# Fitting an antibody to the B5 domain of phenylalanine–tRNA ligase

How does an antibody grip a surface where greasy side chains sit beside charges and exposed backbone? Covering the greasy ones tends to pay, but polar groups stripped of water need new partners. Our target, the B5 domain of the *Porphyromonas gingivalis* phenylalanine–tRNA ligase beta subunit, poses this problem across its helices and loops.

Target: LKPHLISLSFEKVNSVIGRTIEPEMVRSILNSLEIRISKEEDGVMTLEVPRYRTDVTRDVDVIEEIMRIYGYNQVEL

Starting antibody Fv: VH: QVQLQESGPGLVKPSQTLSLTCSFSGFSFTNILVALGWIRQPSGKGLEWLAYIYPLDLKFYNPSLKSRLTISKDTSKNQVSLKITSVTAADTAVYFCARTYMSVFDYWGQGTLVTVSS VL: DIQMTQSTSSLSASVGDRVTITCRASQRVGDQLAWYQQKPGKAVKLLIYYADRLRSGVPSRFSGSGSGTDYTLTISSLQQEDFATYFCQQRYNSPITFGQGTKLEIK

Predicted starting complex, target first:
Amino acid sequence: LKPHLISLSFEKVNSVIGRTIEPEMVRSILNSLEIRISKEEDGVMTLEVPRYRTDVTRDVDVIEEIMRIYGYNQVEL
Amino acid sequence: QVQLQESGPGLVKPSQTLSLTCSFSGFSFTNILVALGWIRQPSGKGLEWLAYIYPLDLKFYNPSLKSRLTISKDTSKNQVSLKITSVTAADTAVYFCARTYMSVFDYWGQGTLVTVSS
Amino acid sequence: DIQMTQSTSSLSASVGDRVTITCRASQRVGDQLAWYQQKPGKAVKLLIYYADRLRSGVPSRFSGSGSGTDYTLTISSLQQEDFATYFCQQRYNSPITFGQGTKLEIK
């Protein structure tokens, strides 16, 4: 089975979350979700979402997952 | 609490491979928002970021040095290591291990001096 | 690469002085800017993150300000233990880059 493809820009991640998150942290979060970045061009990622994630079909669904992981794993500075 | 300790060879000859180890304690390297990495400082000069690694083995390198750098971790030993191949005098520096979170390095080791000399 | 410039390499001041250290980025870095304190032979300390947020445990006499390309670190009343070298750092774009440092010395 082929993975589900979703386009997502780093800018939209930052805009929806309301904070600039460095791209490397976004990549770490996506890696933890088993979401592969197959292509990056001009700040836009093409994401390969595993087919078993039937709840992740749109870019905003990915952003919700990023927000959850970002919020849950906060470290106090 | 959080502690980072660098270990290095002190002296390395030109063209050889420089190997560095960072031993860390006081936290588990499991938070996927936290990375460990290396920064160096040549004598009397500024700081230069080299690389860092996340717990699930995602790695990032300074592009100017990428072809010579290898970062790795050994989770069972609480260690992160850096290798720099084909060293020259320009690689003489104090090497720091540091932890990064939220785009900043919040804990650093005290550094280890490596001199590249014949 | 984003170049971080600290135009003053060395600054002399007395205990009790208000000290300002500046940092300029070669392009916009937003709030992705941090300040560090370095003393010889010791671990580098994070002071300020996200341009103006004080790290837990750092004395309140330290503050950060700025946005866009121009940033400052301010020490409102200099103490004996504040004599050190101070670096700014951006993480807006890879590679991470640092300023050259400003050494704060006893007058």

All structures and outcomes here are computer predictions, not measurements. Antibody residues are marked heavy or light, and the others belong to the target. Numbering runs sequentially along each chain.

## Trial 1: heavy Tyr54Met, light Arg55Ile

Problem: Heavy Tyr54 in CDR-H2 rests on target Ser28, while light Arg55 in CDR-L2 grazes Leu77. Can methionine and isoleucine stand in?

Solution: The variant ranks far worse than the start. No reliable pose emerges, so contacts cannot tell us which change matters.

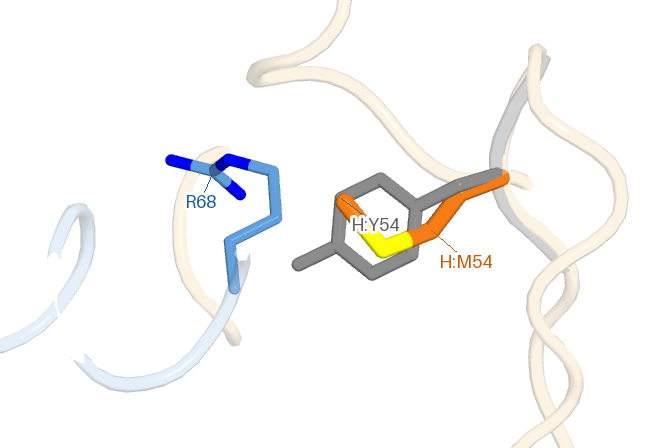
Heavy Tyr54Met near Arg68, with the old binder laid onto the new pose (old side chain gray, new orange, target residues blue). The close-ups each come from a single predicted structure, whose polar contacts are dashed; the text counts only contacts that most of the models share.

## Trial 2: heavy Ile32Tyr/Leu33Asp/Phe60Lys

Problem: In CDR-H1, heavy Ile32 touches target Ile29, Ser32 and Ile69, and heavy Leu33 nestles among Met25, Ile29, Tyr70 and Asn73. Heavy Phe60 in CDR-H2 covers Glu24 and Arg27. What do a ring and two charges bring?

Solution: They are predicted to diminish binding greatly, leaving no trustworthy complex. Aspartate in a largely hydrophobic patch is one plausible cause.

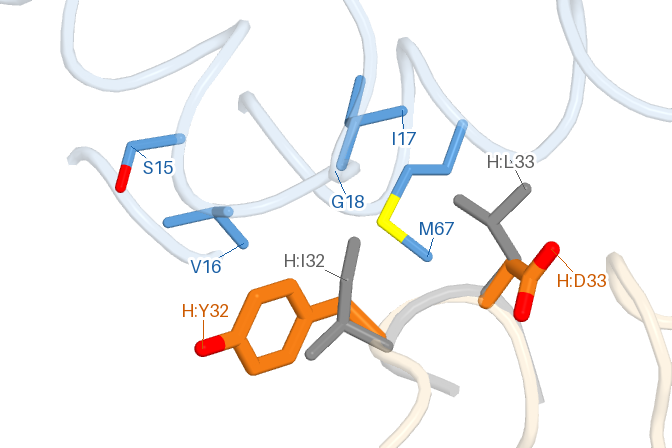
Heavy Ile32Tyr/Leu33Asp near target Val16, Ile17 and Met67, with the old binder overlaid on the new pose.

## Trial 3: heavy Tyr54Phe, light Arg55Tyr

Problem: What if heavy Tyr54, against target Ser28, loses only its hydroxyl, while light Arg55, beside Leu77, turns aromatic?

Solution: This is a far poorer predicted binder, with uncertain placement. As in trial 1, both positions change, so their effects remain entangled.

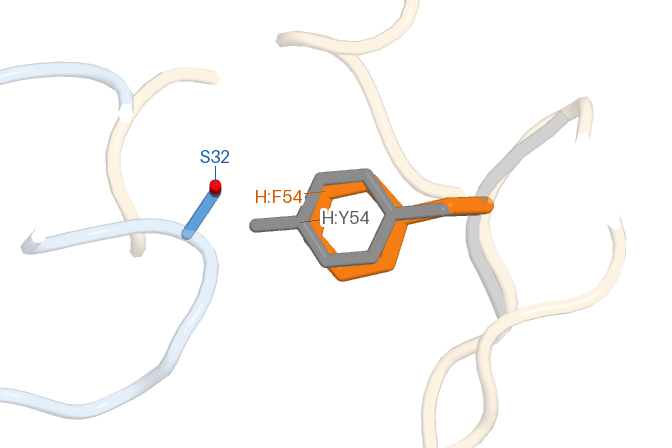
Heavy Tyr54Phe near target Ser32, with the old binder overlaid on the new pose.

## Trial 4: heavy Ile32Val/Met102Asn/Asp106Val

Problem: Heavy Ile32 reaches target Ile29, Ser32 and Ile69. In CDR-H3, heavy Met102 only brushes Glu22, Met25 and the target's tail, and heavy Asp106 meets Leu77. How do two valines and an asparagine fare?

Solution: The design ranks better and becomes the running best. Heavy Asn102 hydrogen-bonds to the backbone of Thr20 and Glu22 and leans on Met25. Heavy Val106 offers Leu77 a nonpolar neighbor. These gains may outweigh heavy Val32 letting go of Ile29 and Ile69.

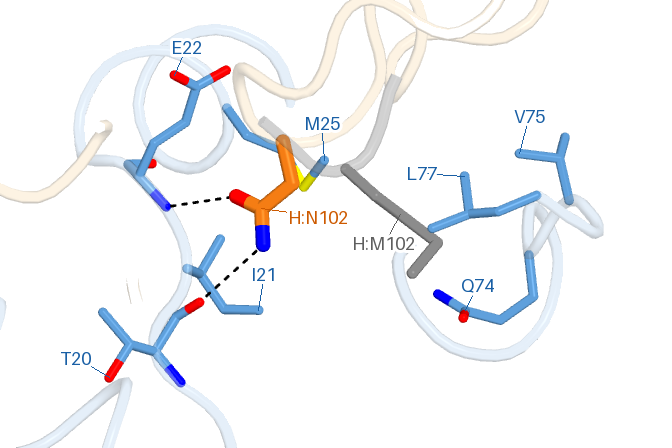
Heavy Met102Asn with target Thr20, Glu22 and Met25.

## Trial 5: heavy Val34Ile/Tyr101Phe/Ser103Gly

Problem: Heavy Val34 in CDR-H1 touches target Val75. In CDR-H3, heavy Tyr101 hydrogen-bonds to Gln74, and heavy Ser103 to Glu22. What follows from enlarging the valine and removing both hydroxyls?

Solution: It probably ranks worse, so the running best stands. The Val75 contact persists, but both side-chain hydrogen bonds vanish. No single change can be blamed.

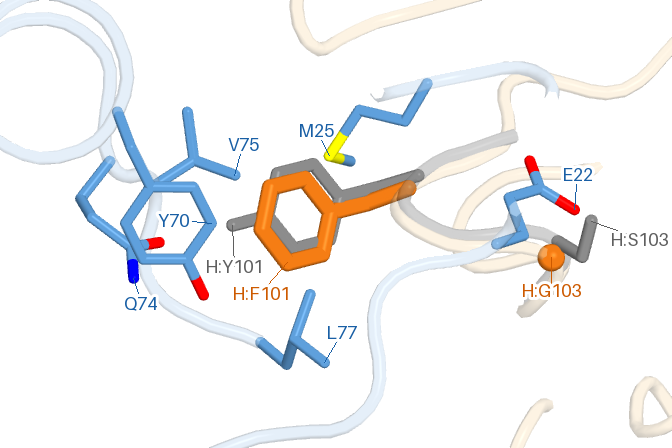
Heavy Tyr101Phe/Ser103Gly with target Glu22, Gln74 and Val75.

## Trial 6: heavy Leu33Ser/Ser103Lys, light Gln32Asn

Problem: Heavy Leu33 occupies the patch around target Ile29, heavy Ser103 bonds to Glu22, and light Gln32 in CDR-L1 touches Thr20. Do serine, lysine and a shorter amide suit these places?

Solution: They are expected to reduce affinity sharply, and no dependable pose results. Losing leucine's hydrophobic bulk may contribute.

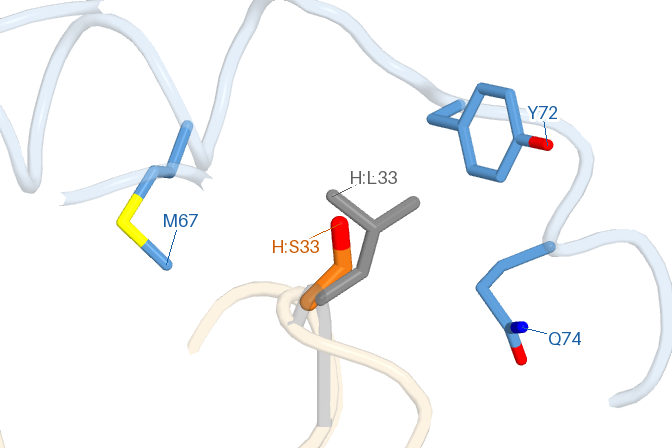
Heavy Leu33Ser near target Met67, Tyr72 and Gln74, with the old binder overlaid on the new pose.

## Trial 7: heavy Tyr52Arg/Ser103Asn, light Tyr50Trp

Problem: Heavy Tyr52 in CDR-H2 lies on target Glu24 and, like heavy Ser103, bonds to Glu22. Light Tyr50 in CDR-L2 flanks Arg19. What happens with arginine near the glutamates and larger residues at the other sites?

Solution: The variant ranks far worse, without a settled pose. Opposite charges attract, but these side chains may not fit the space.

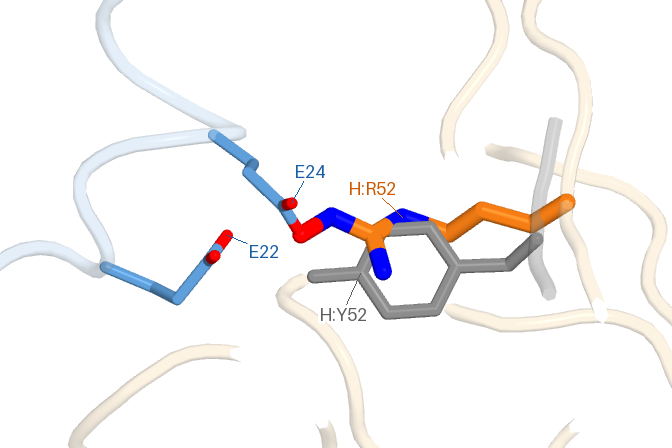
Heavy Tyr52Arg with target Glu22 and Glu24.

## Trial 8: heavy Tyr52His/Leu56Asn

Problem: In CDR-H2, heavy Tyr52 engages target Glu22 and Glu24, and heavy Leu56 rests on Ser32. Does this polar surface prefer histidine and asparagine?

Solution: The pair is predicted to diminish binding. Heavy His52 hydrogen-bonds to Glu24 instead of Glu22, and heavy Asn56 to Ser28 and Asn31. Meanwhile heavy Asn102 loses its Thr20 bond and heavy Val106 leaves Leu77. The new bonds may not repay those losses and the cost of shedding water.

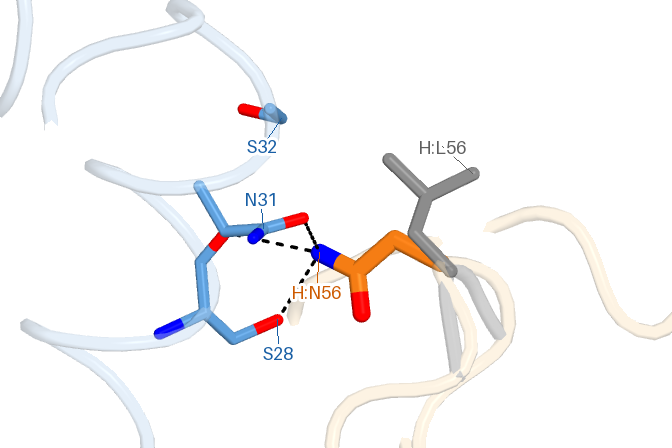
Heavy Leu56Asn with target Ser28, Asn31 and Ser32.

## Trial 9: heavy Tyr101Phe, light Ile96Leu

Problem: Heavy Tyr101 lies against target Met25, Val75 and Leu77 and bonds to Gln74. Light Ile96 in CDR-L3 has no lasting target contact. Do two conservative changes register?

Solution: They make a poorer predicted binder. The ring stays packed, but the Gln74 bond goes, as do light Tyr50's contact with Arg19 and light Arg91's bond to Thr20. Those losses may add up.

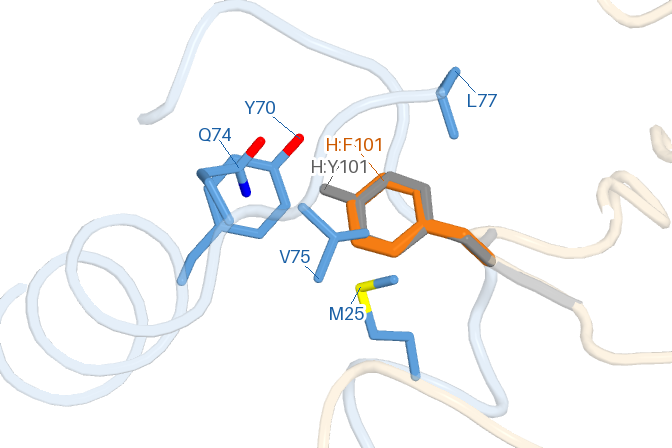
Heavy Tyr101Phe with target Met25, Gln74, Val75 and Leu77.

## Trial 10: heavy Tyr101Phe/Ser103Gly, light Ile96Leu

Problem: Take the same pair and also put glycine in place of heavy Ser103, which holds target Glu22 by side chain and backbone. What now?

Solution: The trio is predicted to boost binding and becomes the running best. Heavy Gly103 keeps the backbone bond, and light Leu96 grazes Glu22. Comparison with trial 9 credits glycine, perhaps for letting the loop settle. Context matters, though: trial 5 also contains it.

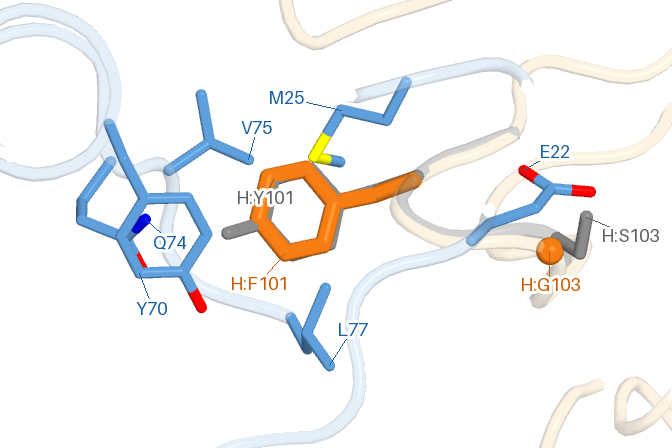
Heavy Tyr101Phe/Ser103Gly with target Glu22, Met25 and Leu77.

## Trial 11: heavy Val32Ile/Phe60Tyr, light Gln32Asn

Problem: Heavy Val32 touches target Ser32, heavy Phe60 spans Glu24 and Arg27, and light Gln32 meets Thr20. What comes of restoring isoleucine, adding a hydroxyl and shortening the amide?

Solution: The design ranks about the same and is not kept. Heavy Ile32 regains Ile29 and Ile69, heavy Tyr60 loses Arg27, and light Asn32 retains Thr20. The effects may cancel or simply be small.

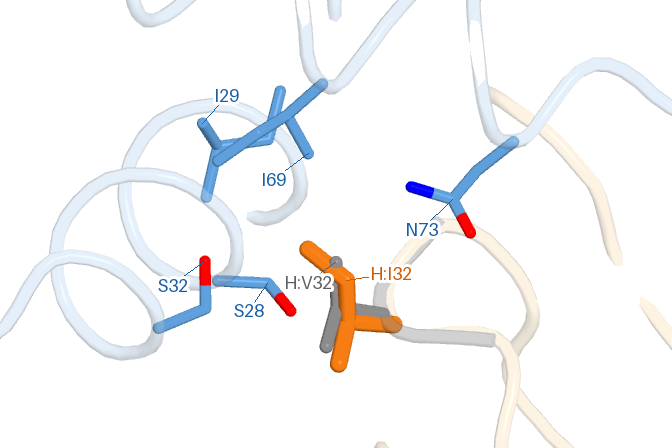
Heavy Val32Ile with target Ile29, Ser32 and Ile69.

## Trial 12: heavy Leu33Phe/Leu58Tyr

Problem: Heavy Leu33 sits among target Met25, Ile29 and Tyr70, and heavy Leu58 in CDR-H2 lies along Arg27 and Ser28. How do aromatic rings compare?

Solution: They rank far worse and yield no credible pose. Crowding is plausible at either site, since a ring is larger and stiffer than leucine.

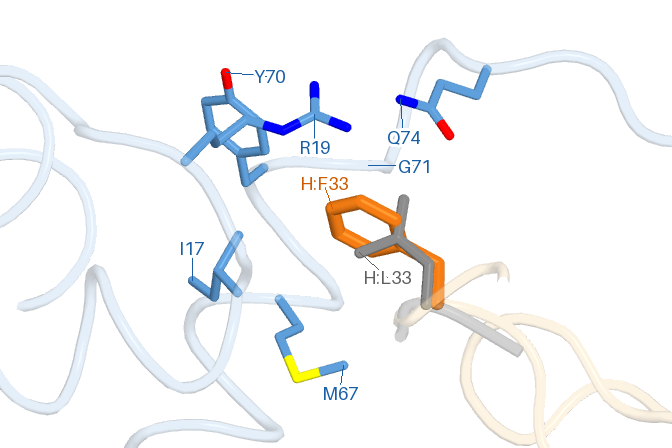
Heavy Leu33Phe near target Ile17, Met67 and Tyr70, with the old binder overlaid on the new pose.

## Trial 13: heavy Tyr54Phe/Phe60Tyr

Problem: Heavy Tyr54 now covers target Glu24, Met25 and Ser28, and heavy Phe60 touches Glu24 and Arg27. What if the hydroxyl moves from one ring to the other?

Solution: The exchange is expected to enhance affinity and is carried forward. Heavy Phe54 keeps the same neighbors, while heavy Tyr60 loses Arg27. Contacts alone do not explain the gain, though phenylalanine may be easier to bury beside Met25.

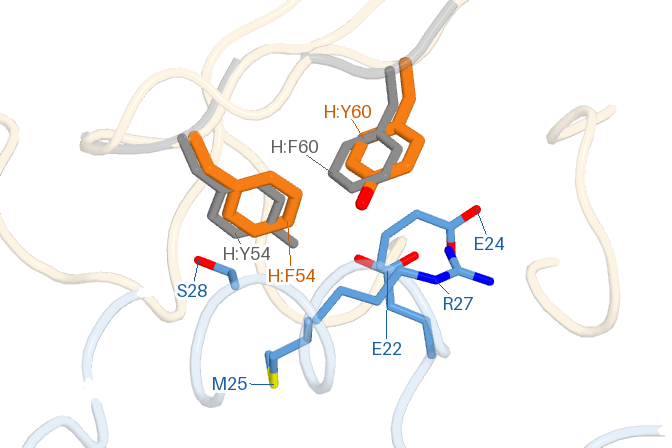
Heavy Tyr54Phe/Phe60Tyr with target Glu24, Met25, Arg27 and Ser28.

## Trial 14: heavy Leu56Phe/Leu58Tyr, light Gln32Asn

Problem: Heavy Leu56 meets target Ser32, heavy Leu58 lines Arg27, Ser28 and Asn31, and light Gln32 touches Thr20. How do two rings and a shorter amide do?

Solution: The result is a far poorer predicted binder. Yet hydrogen bonds appear from heavy Phe56's backbone to Asn31, heavy Tyr58 to Glu24, and light Asn32 to Thr20. Heavy Val32 leaves Ser32 and heavy Asn102 loses its Thr20 bond, suggesting that the bulk shifts the fit elsewhere.

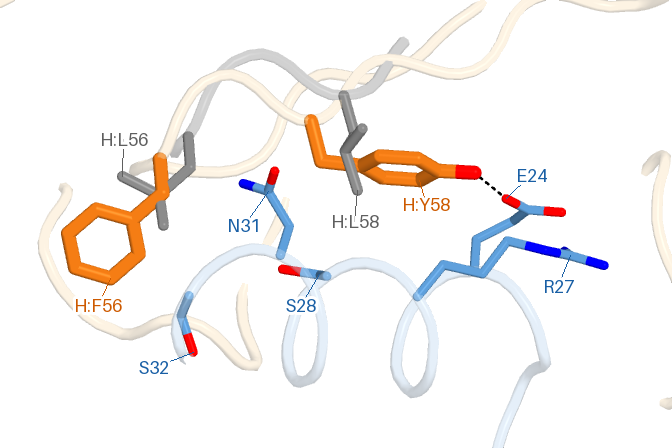
Heavy Leu56Phe/Leu58Tyr with target Glu24, Arg27, Asn31 and Ser32.

## Trial 15: heavy Val32Thr/Val106Gln, light Tyr49Met

Problem: Heavy Val32 rests on target Ser32, while heavy Val106 and the framework's light Tyr49 flank Leu77. Can both valines turn polar and the ring become methionine?

Solution: These changes are predicted to diminish binding greatly, and the pose is unresolved. Disturbing Leu77's nonpolar surroundings is a possible reason.

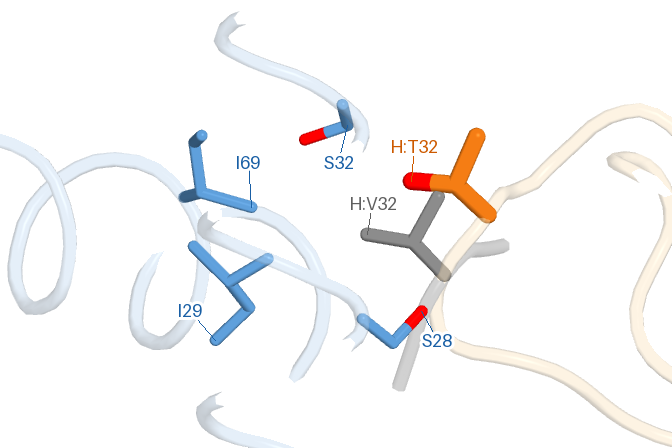
Heavy Val32Thr with target Ser28, Ile29, Ser32 and Ile69.

## Trial 16: heavy Phe101Gly/Asn102Ile

Problem: Heavy Phe101 bridges target Met25, Val75 and Leu77, and heavy Asn102 bonds to the backbone of Thr20 and Glu22. Can the hydrophobic bulk move one position along?

Solution: The move ranks far worse. Heavy Ile102 reaches Leu77, but heavy Gly101 scarcely meets it. The asparagine's bonds disappear, along with heavy Gly103's bond to Glu22. CDR-H3 probably loses both its nonpolar and polar footholds.

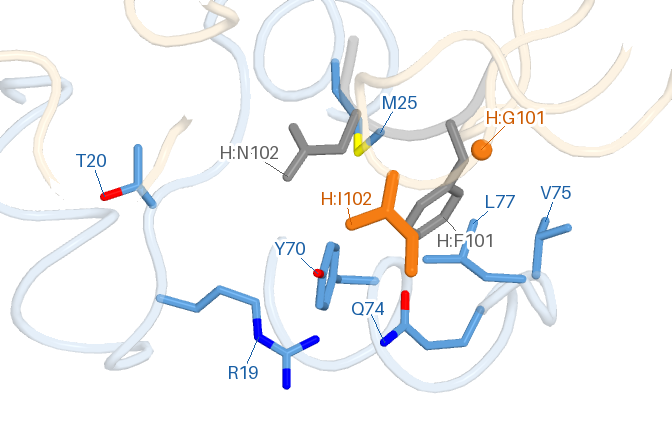
Heavy Phe101Gly/Asn102Ile with target Thr20, Met25, Val75 and Leu77.

## Trial 17: heavy Leu33Phe/Arg99Trp, light Gln32His

Problem: Heavy Leu33 fills the patch around target Ile29, heavy Arg99 in CDR-H3 skims Val75, and light Gln32 touches Thr20. What if all three become aromatic?

Solution: This is expected to reduce affinity steeply, with no reliable structure to inspect. Heavy Leu33Phe, shared with trial 12, is a suspect but is not tested alone.

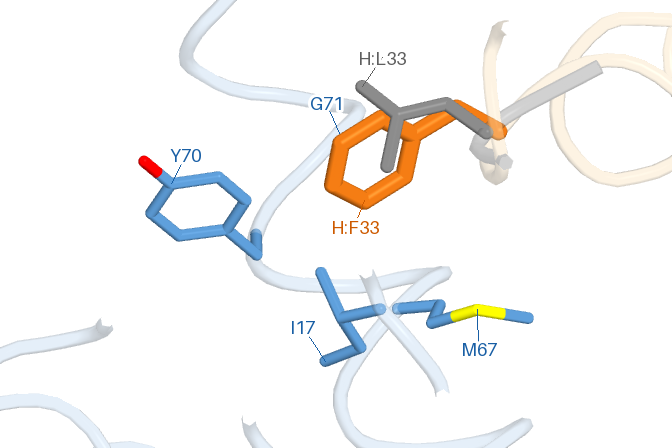
Heavy Leu33Phe near target Ile17, Met67, Tyr70 and Gly71, with the old binder overlaid on the new pose.

## Trial 18: heavy Tyr60Phe, light Arg91Gly

Problem: Heavy Tyr60 touches target Glu24. Light Arg91 in CDR-L3, salt-bridged to Glu22 and Glu24 at the start, now only brushes Thr20, Ile21 and Glu22. What does removing the hydroxyl and the arginine side chain do?

Solution: It gives a better predicted binder, the new running best. Heavy Phe60 regains Arg27, light Gln32 bonds to Arg19, and light Tyr92 settles on Thr20. Dropping a bulky, underused charge may let the light chain approach more closely, although neither change is isolated.

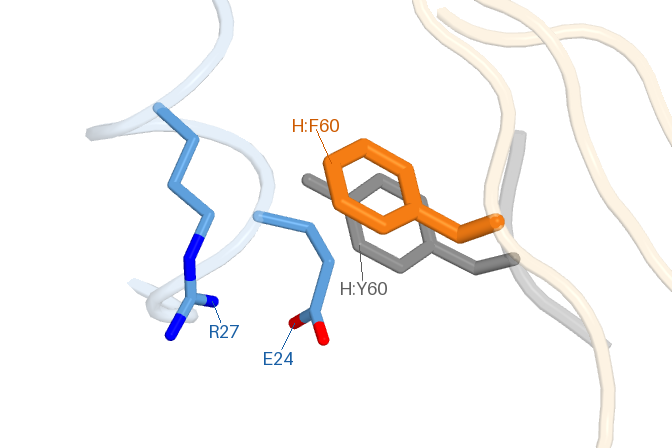
Heavy Tyr60Phe with target Glu24 and Arg27.

## What this target wants

The overall best comes from trial 18 and ranks far better than the start. It carries heavy Ile32Val/Tyr54Phe/Tyr101Phe/Met102Asn/Ser103Gly/Asp106Val and light Arg91Gly/Ile96Leu, and its interface is predicted with confidence.

Final design: VH: QVQLQESGPGLVKPSQTLSLTCSFSGFSFTNVLVALGWIRQPSGKGLEWLAYIFPLDLKFYNPSLKSRLTISKDTSKNQVSLKITSVTAADTAVYFCARTFNGVFVYWGQGTLVTVSS VL: DIQMTQSTSSLSASVGDRVTITCRASQRVGDQLAWYQQKPGKAVKLLIYYADRLRSGVPSRFSGSGSGTDYTLTISSLQQEDFATYFCQQGYNSPLTFGQGTKLEIK

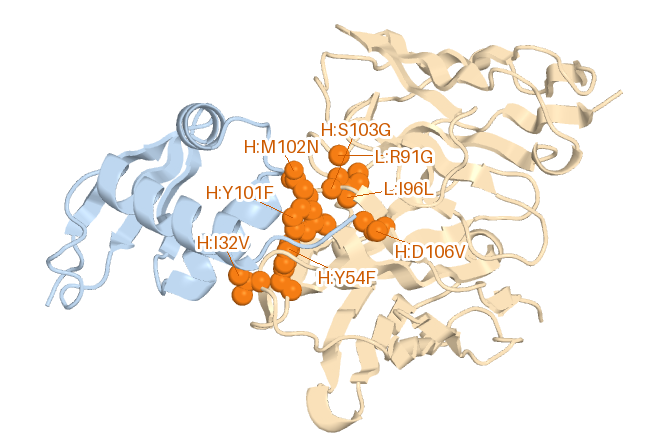
The final complex, target pale blue and binder pale orange, with side chains that differ from the start as orange spheres.

Because changes come in groups, most preferences are inferences. Along the target's helices, the predictions favor closely fitted nonpolar side chains: heavy Leu33 against Met25, Ile29 and Tyr70, valine or isoleucine at heavy 32, and leucines at heavy 56 and 58. They favor rings at heavy 52, 54 and 60 around Glu24, with heavy Tyr52 also bonding to Glu22. At the tail, they favor enclosing Leu77 with heavy Phe101, heavy Val106 and light Tyr49, and keeping light Arg55, which ends up bonded to its backbone.

For the target loop from Arg19 to Glu22, the predictions favor well-placed hydrogen bonds from heavy Asn102, light Gln32 and the backbone of heavy Gly103, with room left at light 91. They disfavor designs that make heavy 33 polar or aromatic, put a ring at heavy 58, or strip away the heavy 101 ring and heavy 102 amide. Extra hydrogen bonds bring no predicted benefit here when they come with a disturbed fit elsewhere.